# Nanobody edits against a bacterial zinc transporter

The target was a bacterial zinc transporter, possibly a single domain of it.

Target sequence: MTHDHDHSHDHSHDHNYSQDHDHSHTHGTGQAHSHDHTHELTFEQKLEKLFSHWIDHNDSHKDTFYTWAGRAKEAGLDKIAANIEKAGKLSEDVTLQLRDALNKLKG

Starting nanobody sequence: EVQLVESGGGLVQPGRSLTLSCAASGFISSYNTMGWYRQAPGKQRELVAAILRYGATYADSVKGRFTISRDNAKNSIYLQMNSLRPEDTALYYCAAWITKSALEYWGQGTQVTVSS

Structure prediction before any mutation:
């Protein structure tokens, strides 16, 4: 049993835990089967969760592109580095479009 | 928590310029994207400009007239608005987004009115 948090960044994971936590993430306590609490999300709620996932994932790719553009430049591959850097810049625009769409969805 | 405060709005004649400022109070050193939205009466809020880690993006309607910039030491962004037109009349909001997150922060807005 360990709850310790031994996962600071560059390492971490400082704090591992092996157990099954996932026991019932049921929300909503009534058994009303409208889409308010039992099991299903509305289309808009699904889309909001998907936007959050895409933003997180795309920003991770963007960071990787910038890291490797720098490494390519250090290796003297300037034209290749420029392409990878452009991919990073385009990924920033992708994330911005997703944020703008999320803004419109929330109203 | 982050708070964003806009300033610099006002009433100006068509063709003139204004500079908007947005100062962040609180901690935002993790932000890579901040920007400006605007909302005219009866219209949906629209993105005007955003400053990214490497570069900026602009709505087509303001390209060539507006320039966004960032001063990291002051934790601020600016929007230089040249050649203002009546259709630029709107409440202008500063926004900031946390990296790898859907979290967003908004200011209260500053009014820009372009009228003869």
């Amino acid at each position: 049993m360990t709850h310790d948090h031994d996962h600071s960044h560059d390492h971490s994971h400082d704090h591992n835990y092996s157990q099954d936590h996932d026991h019932s993430h049921t929300h909503g306590t009534g058994q009303a089967h409208s889409h308010d609490h039992t099991h299903e999300l509305t289309f808009e709620q699904k889309l909001e969760k998907l936007f959050s996932h895409w933003i997180d994932h795309n920003d991770s790719h963007k960071d990787t592109f910038y890291t490797w553009a720098g490494r390519a430049k250090e290796a003297g591959l300037d034209k290749i580095a420029a392409n990878i850097e452009k991919a990073g810049k385009l990924s920033e625009d992708v994330t911005l479009q997703l944020r703008d769409a999320l803004n419109k969805l929330k109203g | 928590e982050v708070q964003l405060v806009e300033s610099g709005g006002g009433l100006v004649q068509p063709g003139r310029s204004l500079t908007l400022s947005c100062a962040a109070s609180g901690f935002i050193s993790s932000y890579n994207t901040m920007g400006w939205y605007r909302q005219a009466p009866g219209k949906q809020r629209e993105l005007v400009a955003a400053i990214l880690r490497y570069g900026a993006t602009y709505a087509d309607s303001v390209k060539g007239r507006f320039t966004i910039s960032r001063d990291n030491a002051k934790n601020s962004i600016y929007l230089q608005m040249n050649s203002l037109r009546p259709e630029d009349t709107a409440l202008y909001y500063c926004a900031a987004w946390i990296t790898k997150s859907a979290l967003e922060y908004w200011g209260q807005g500053t009014q820009v009115t372009v009228s003869s």

All structures and binding outcomes described here were predicted by a model, not measured.

## 1. R53Q

The binder's Arg53, in CDR2, lay against target Tyr66 and made a backbone hydrogen bond with Glu92. With glutamine there, predicted binding was stronger, and the variant became the working design. Gln53 kept both contacts and added a hydrogen bond to target Lys62. A neutral amide probably suited this lysine better than a second positive charge.

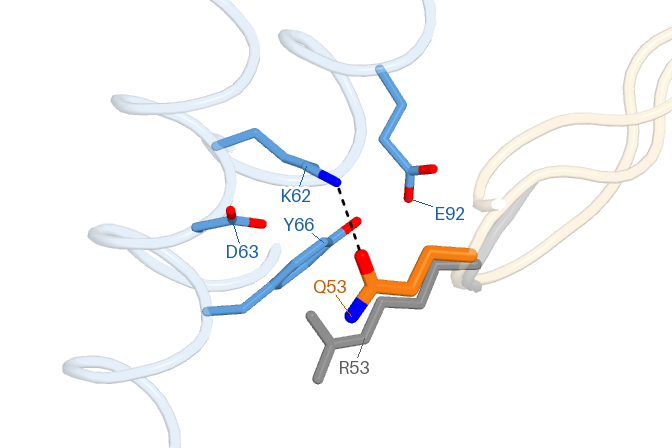
R53Q, with the old side chain in gray, the new one in orange, and target Lys62, Asp63, Tyr66 and Glu92 in blue. Here and below, any dashes link polar atoms that lie close in one sampled model; only those that persist from model to model count as bonds in the text.

## 2. L52I and A102M

Leu52 in CDR2 rested against target Glu92, and Ala102 in CDR3 against target Ser52. Changing them to isoleucine and methionine brought a large predicted loss, and the pair was dropped. The model could not place the binder reliably. Methionine may have been too long for its space, although the altered branching at position 52 could also have been responsible.

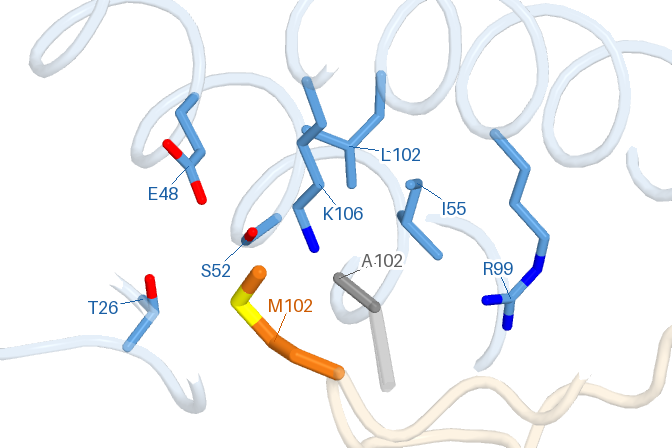
A102M near target Ser52, Ile55, Arg99 and Leu102.

## 3. N32D and T33I

In CDR1, Asn32 only grazed target Lys62, as Thr33 did target Leu96. The variant with aspartate and isoleucine came out far behind the working design in the prediction and was discarded. No dependable binding arrangement emerged, and the faint original contacts did not explain so large an effect.

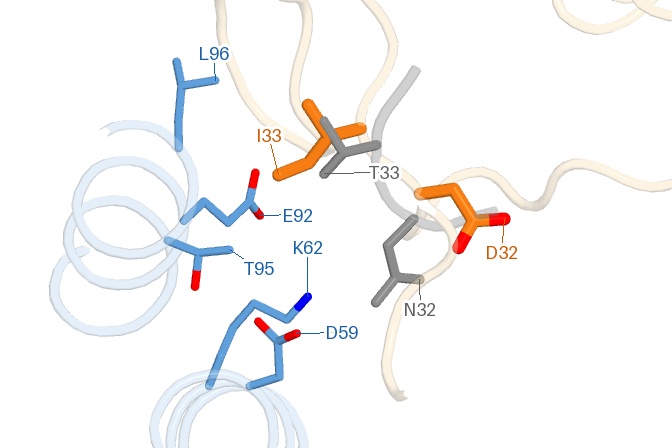
N32D and T33I near target Asp59, Lys62, Glu92 and Leu96.

## 4. N32T and I98L

Binder Asn32, at the edge of target Lys62, became threonine, while CDR3 Ile98, in marginal contact with target Arg99, became leucine. Predicted binding weakened, so neither edit was kept. Thr32 had no consistent partner, and Leu98 made a backbone hydrogen bond with Arg99. Binder Lys100 and Ala102 lost their packing against target Asp59 and Ser52, respectively, suggesting a disturbed CDR3.

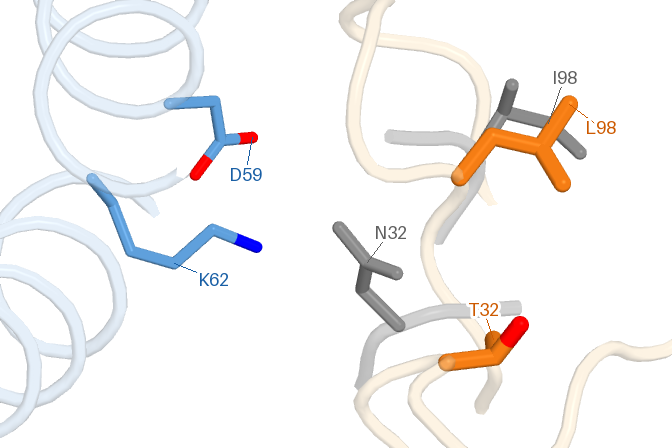
N32T and I98L with target Asp59 and Lys62.

## 5. E104L

Glu104 in CDR3 formed a salt bridge with target Lys106. Leucine made the nanobody less likely to bind, by the model, and glutamate stayed. Leu104 touched target Asn103 and binder Trp97 reached target Leu96, but a hydrocarbon could not replace the charge pair. Binder Lys100 also lost its bonds to target Asp59 and Asp63, and Ala102 left target Ser52, so the salt bridge may have steadied the whole loop.

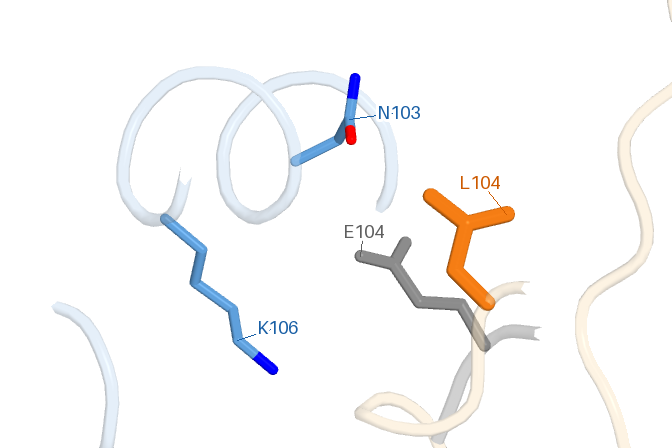
E104L beside target Asn103 and Lys106.

## 6. I98V

The binder's Ile98, which only brushed target Arg99, was shortened to valine. Predicted binding was essentially unchanged, and the working design kept isoleucine. Val98 made a backbone hydrogen bond with Arg99. The missing methyl group apparently mattered little.

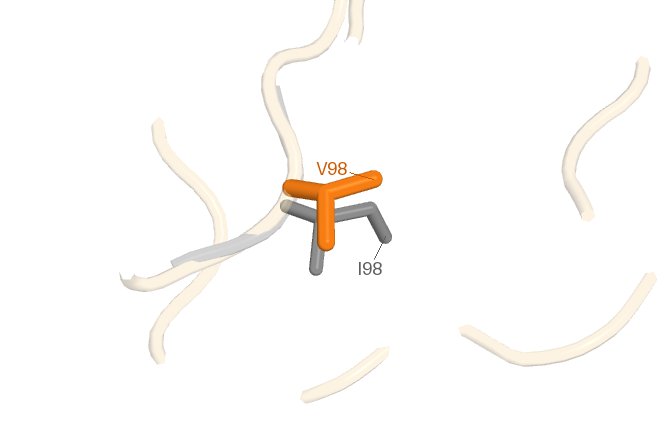
I98V, with the old binder superimposed on the new pose and no target residue near enough to draw.

## 7. W97D

Trp97 in CDR3 lay against target Arg99. Aspartate in its place gave much weaker predicted binding and was rejected. The model found no convincing placement for the variant. Although aspartate could in principle pair with arginine, it probably lacked the reach and broad surface of the indole ring.

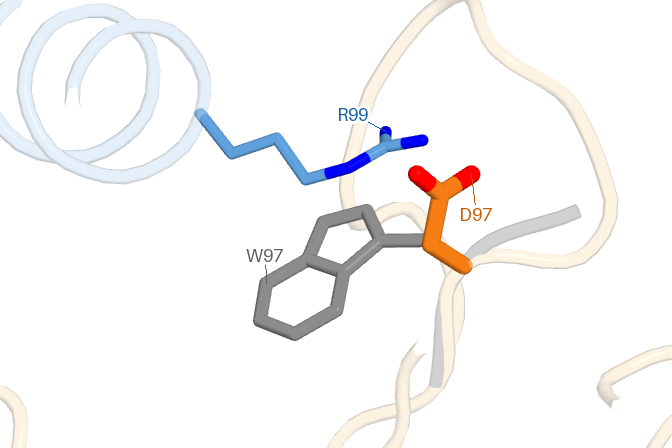
W97D near target Arg99, with the variant superimposed on the earlier design's pose.

## 8. W97Q

The same binder tryptophan, resting on target Arg99, was next changed to glutamine. The result was a predicted loss, and Trp97 remained. Gln97 still touched Arg99, but framework Tyr37 lost its hydrogen bond to target Asp100, and target Leu96 met binder Leu52 instead of Leu47. Binder Glu104 traded its salt bridge for a hydrogen bond to target Asn103. The ring therefore seemed to help position its neighbors.

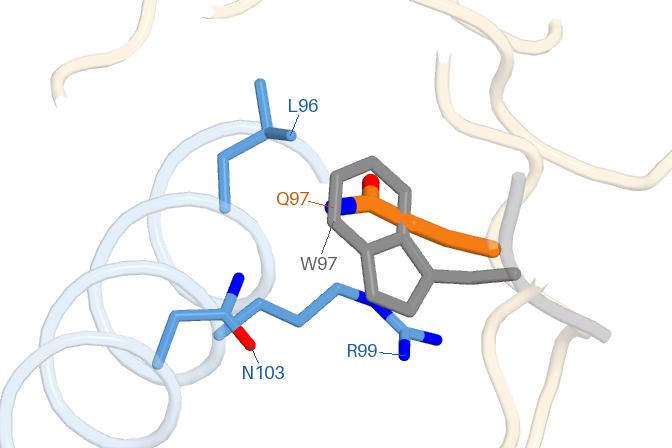
W97Q with target Leu96, Arg99 and Asn103.

## 9. Y54F and S101R

Tyr54 in CDR2 touched target Tyr66 and made a backbone hydrogen bond with Glu92, while Ser101 in CDR3 made one with target Arg99. With phenylalanine and arginine, the design fell far behind in the prediction and was set aside. Its placement was too uncertain to read. A bulky cation near Arg99 was a plausible cause, though the loss of the tyrosine hydroxyl was not tested separately.

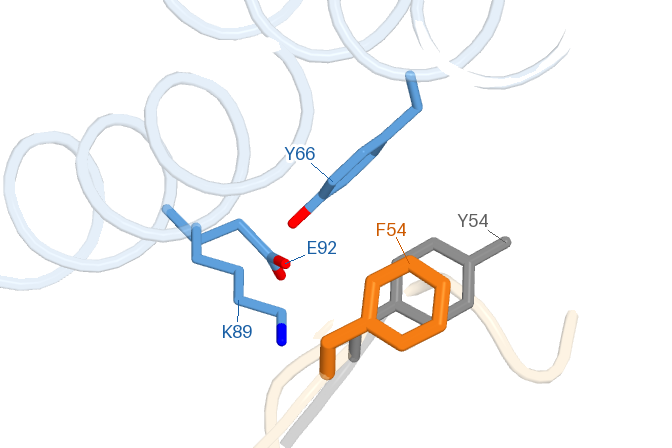
Y54F beside target Tyr66, Lys89 and Glu92.

## 10. S101I

This round changed only binder Ser101, the backbone partner of target Arg99, to isoleucine. A large predicted loss followed, and serine was retained. Again, no reliable complex emerged. Since isoleucine is uncharged, bulk or the missing serine hydroxyl offered an explanation that fitted both replacements at this position.

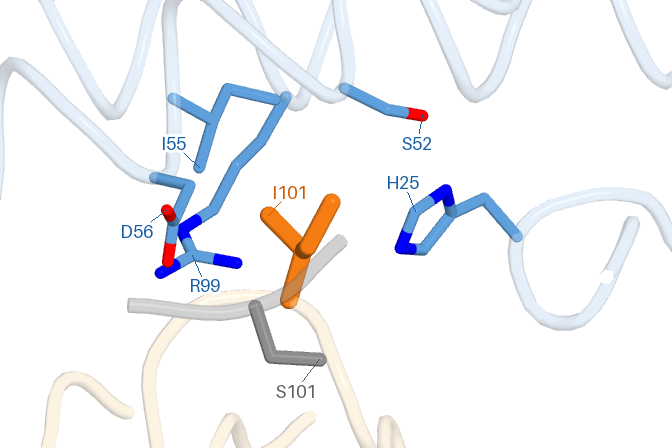
S101I among target Ser52, Ile55, Asp56 and Arg99.

## 11. W97A and E104Q

Binder Trp97, against target Arg99, became alanine, and binder Glu104, paired with target Lys106, became glutamine. The model rated this variant less likely to bind, and it was not kept. Ala97 still contacted Arg99, while Gln104 hydrogen-bonded to target Asn103 in place of the salt bridge. Target Asp100 lost its bond to framework Tyr37 and gained a backbone bond with Leu47. Either edit could have contributed.

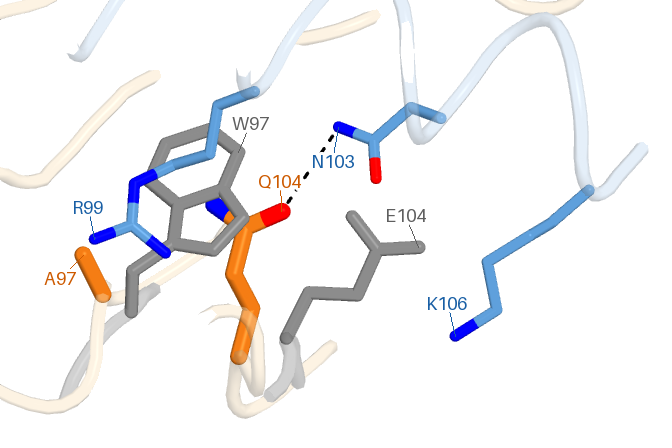
W97A and E104Q with target Arg99, Asn103 and Lys106.

## 12. T99W and K100R

In CDR3, Thr99 skimmed target Asp59 and Lys62. Its neighbor Lys100 lay against target Asp59 and Ser60, with a backbone bond to Asp59 and a salt bridge to Asp63. Substituting tryptophan and arginine weakened predicted binding, leaving the working design unchanged.

Trp99 contacted both aspartates and hydrogen-bonded to Asp63, while Arg100 moved the salt bridge to target Asp56. These contacts did not explain the loss, although a large ring may have been costly on such a polar surface.

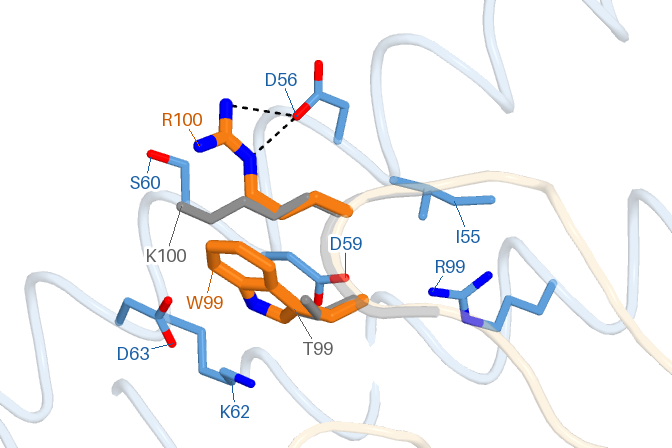
T99W and K100R near target Asp56, Asp59, Ser60, Lys62 and Asp63.

## 13. Y54R and K100R

Arginine replaced both binder Tyr54, which contacted target Tyr66 and Glu92, and binder Lys100, which paired with target Asp63. The predicted gain was large, and both edits entered the working design.

Arg54 kept the tyrosine's contacts, lay along target Lys89 and formed a salt bridge with Glu85. Arg100 paired with target Asp56, and binder Thr99 gained hydrogen bonds to target Asp59 and Lys62. Long cationic side chains plausibly suited these two acidic sites, but this round could not apportion the gain.

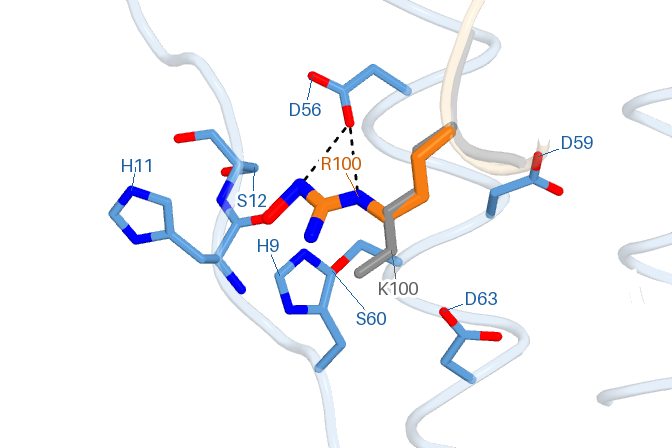
K100R near target Asp56, Asp59, Ser60 and Asp63, with the old binder superimposed on the new pose.

## 14. R54Q and R100K

Binder Arg54 and Arg100, paired with target Glu85 and Asp56, became glutamine and lysine. This variant came out behind in the prediction, so both arginines stayed. Gln54 kept every contact except the salt bridge, Lys100 returned to target Asp63, and binder Thr99 lost its bond to target Lys62. Giving up either arginine's charge pair might have accounted for the decline.

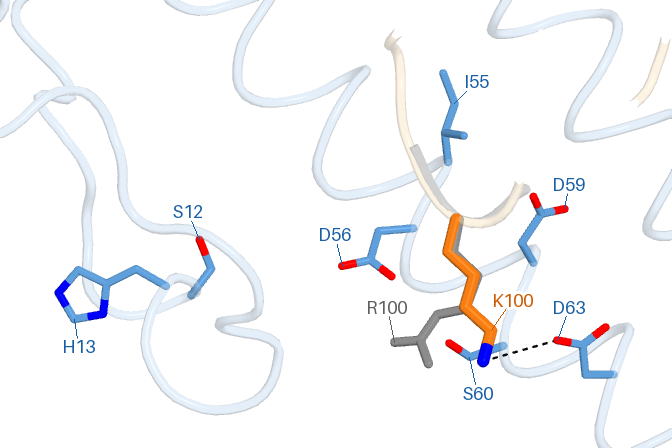
R100K with target Asp56, Asp59, Ser60 and Asp63.

## 15. G55S and A102T

Gly55 in CDR2, which had no lasting target contact, became serine, and binder Ala102, against target Ser52, became threonine. Predicted binding was weaker, and the pair was dropped.

Ser55 hydrogen-bonded to target Glu92 and Asp93, but the binder shifted and Thr102 had no stable partner. Binder Leu47 and Ala50 left target Leu96, and Tyr37 switched its hydrogen bond from target Asp100 to Asn103. The new polar bonds may have come at the expense of hydrophobic packing.

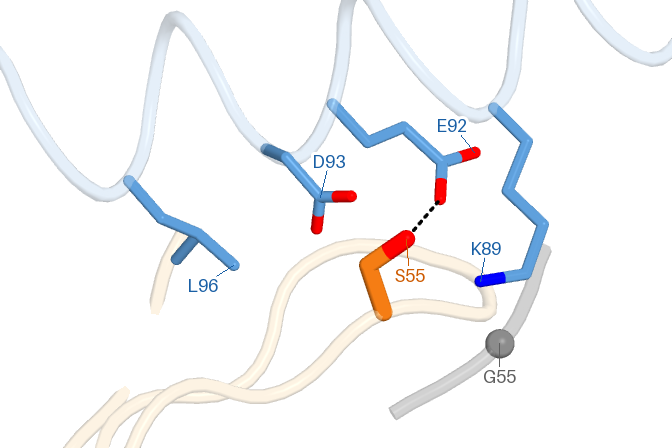
G55S near target Lys89, Glu92, Asp93 and Leu96.

## 16. R54Y and T99K

Binder Arg54, paired with target Glu85, reverted to tyrosine, while binder Thr99, hydrogen-bonded to target Asp59 and Lys62, became lysine. By the model, binding became much less likely, and neither edit was carried forward. Tyr54 kept the other contacts but lost the salt bridge. Lys99 paired with target Asp63 instead of making threonine's bonds. Both losses could have mattered, as could a positive charge near Lys62.

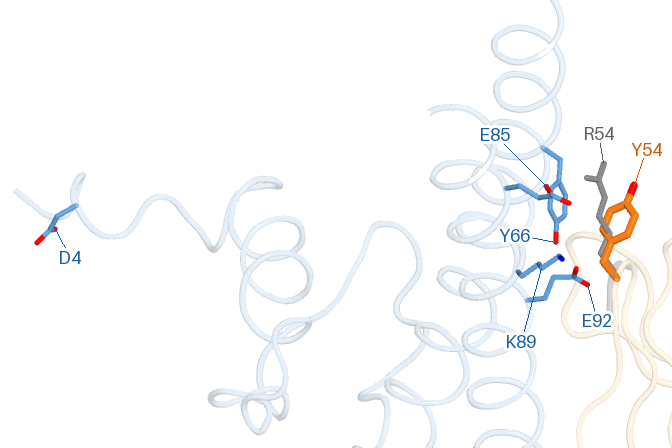
R54Y with target Tyr66, Glu85, Lys89 and Glu92.

## 17. T57S and A102T

Thr57 in CDR2, resting on target Leu96, became serine, and binder Ala102, against target Ser52, again became threonine. The combination came out ahead in the prediction and became the working design.

Ser57 only grazed target Asp93 and Leu96, whereas Thr102 contacted both Ser52 and Leu102 of the target. Binder Thr99 lost its bond to target Lys62, and Arg100 its contact with target Ser60. Threonine may have filled the space better than alanine, but neither edit was tested alone.

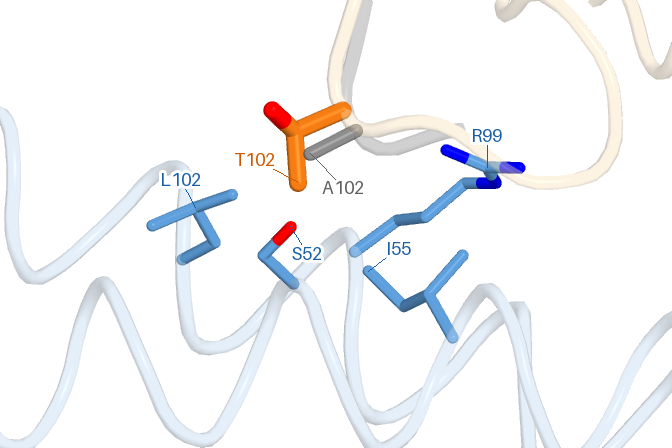
A102T among target Ser52, Ile55, Arg99 and Leu102.

## 18. R54N

Binder Arg54, which touched target Tyr66, Lys89 and Glu92 and paired with Glu85, became asparagine. This produced a predicted loss, and arginine was retained. Asn54 preserved the packing and backbone bond and added a hydrogen bond to Tyr66, but had no salt bridge. As a single edit, it supported arginine at this position, probably for its reach and charge toward Glu85.

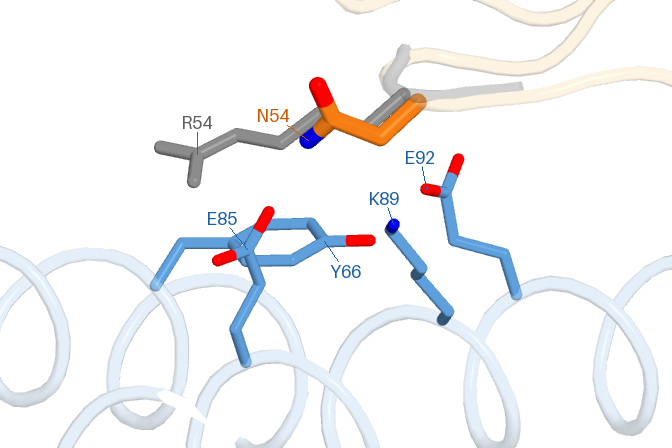
R54N beside target Tyr66, Glu85, Lys89 and Glu92.

## The final design and what the predictions favored

The best design was that of round 17, carrying R53Q, Y54R, T57S, K100R and A102T. Its predicted binding was much stronger than that of the starting nanobody, and its interface was modelled with confidence.

Final sequence: EVQLVESGGGLVQPGRSLTLSCAASGFISSYNTMGWYRQAPGKQRELVAAILQRGASYADSVKGRFTISRDNAKNSIYLQMNSLRPEDTALYYCAAWITRSTLEYWGQGTQVTVSS

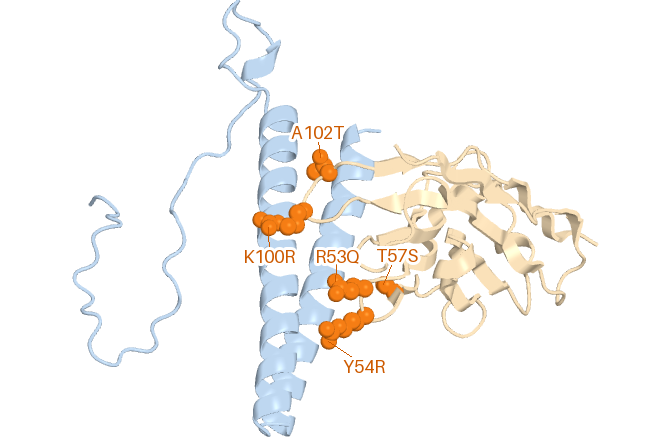
The final complex, with the target in pale blue, the binder in pale orange and the side chains that differ from the start as orange spheres.

The predictions favored a binder that matched the charges along the target's helices. The clearest cases were arginine at position 54 for target Glu85, glutamate at 104 for target Lys106, and neutral glutamine at 53 beside target Lys62. Arginine at 100, facing target Asp56, threonine at 99, bonding to target Asp59, and the small Ser57 and Thr102 were supported only in combination with other edits.

Around target Arg99, the model preferred tryptophan at binder position 97 and a small serine at 101, and accepted isoleucine or valine at 98. The favored designs also kept binder Leu47 and Ala50 against target Leu96, and framework Tyr37 bonded to target Asp100.

The predictions argued against removing the ring at 97, enlarging 101, or neutralizing 54 or 104. Paired edits gave less certain warnings against long side chains at 99 and 102 and against changes at 32, 33, 52 and 55. Added hydrogen bonds did not ensure a predicted gain when an existing salt bridge or hydrophobic contact was lost.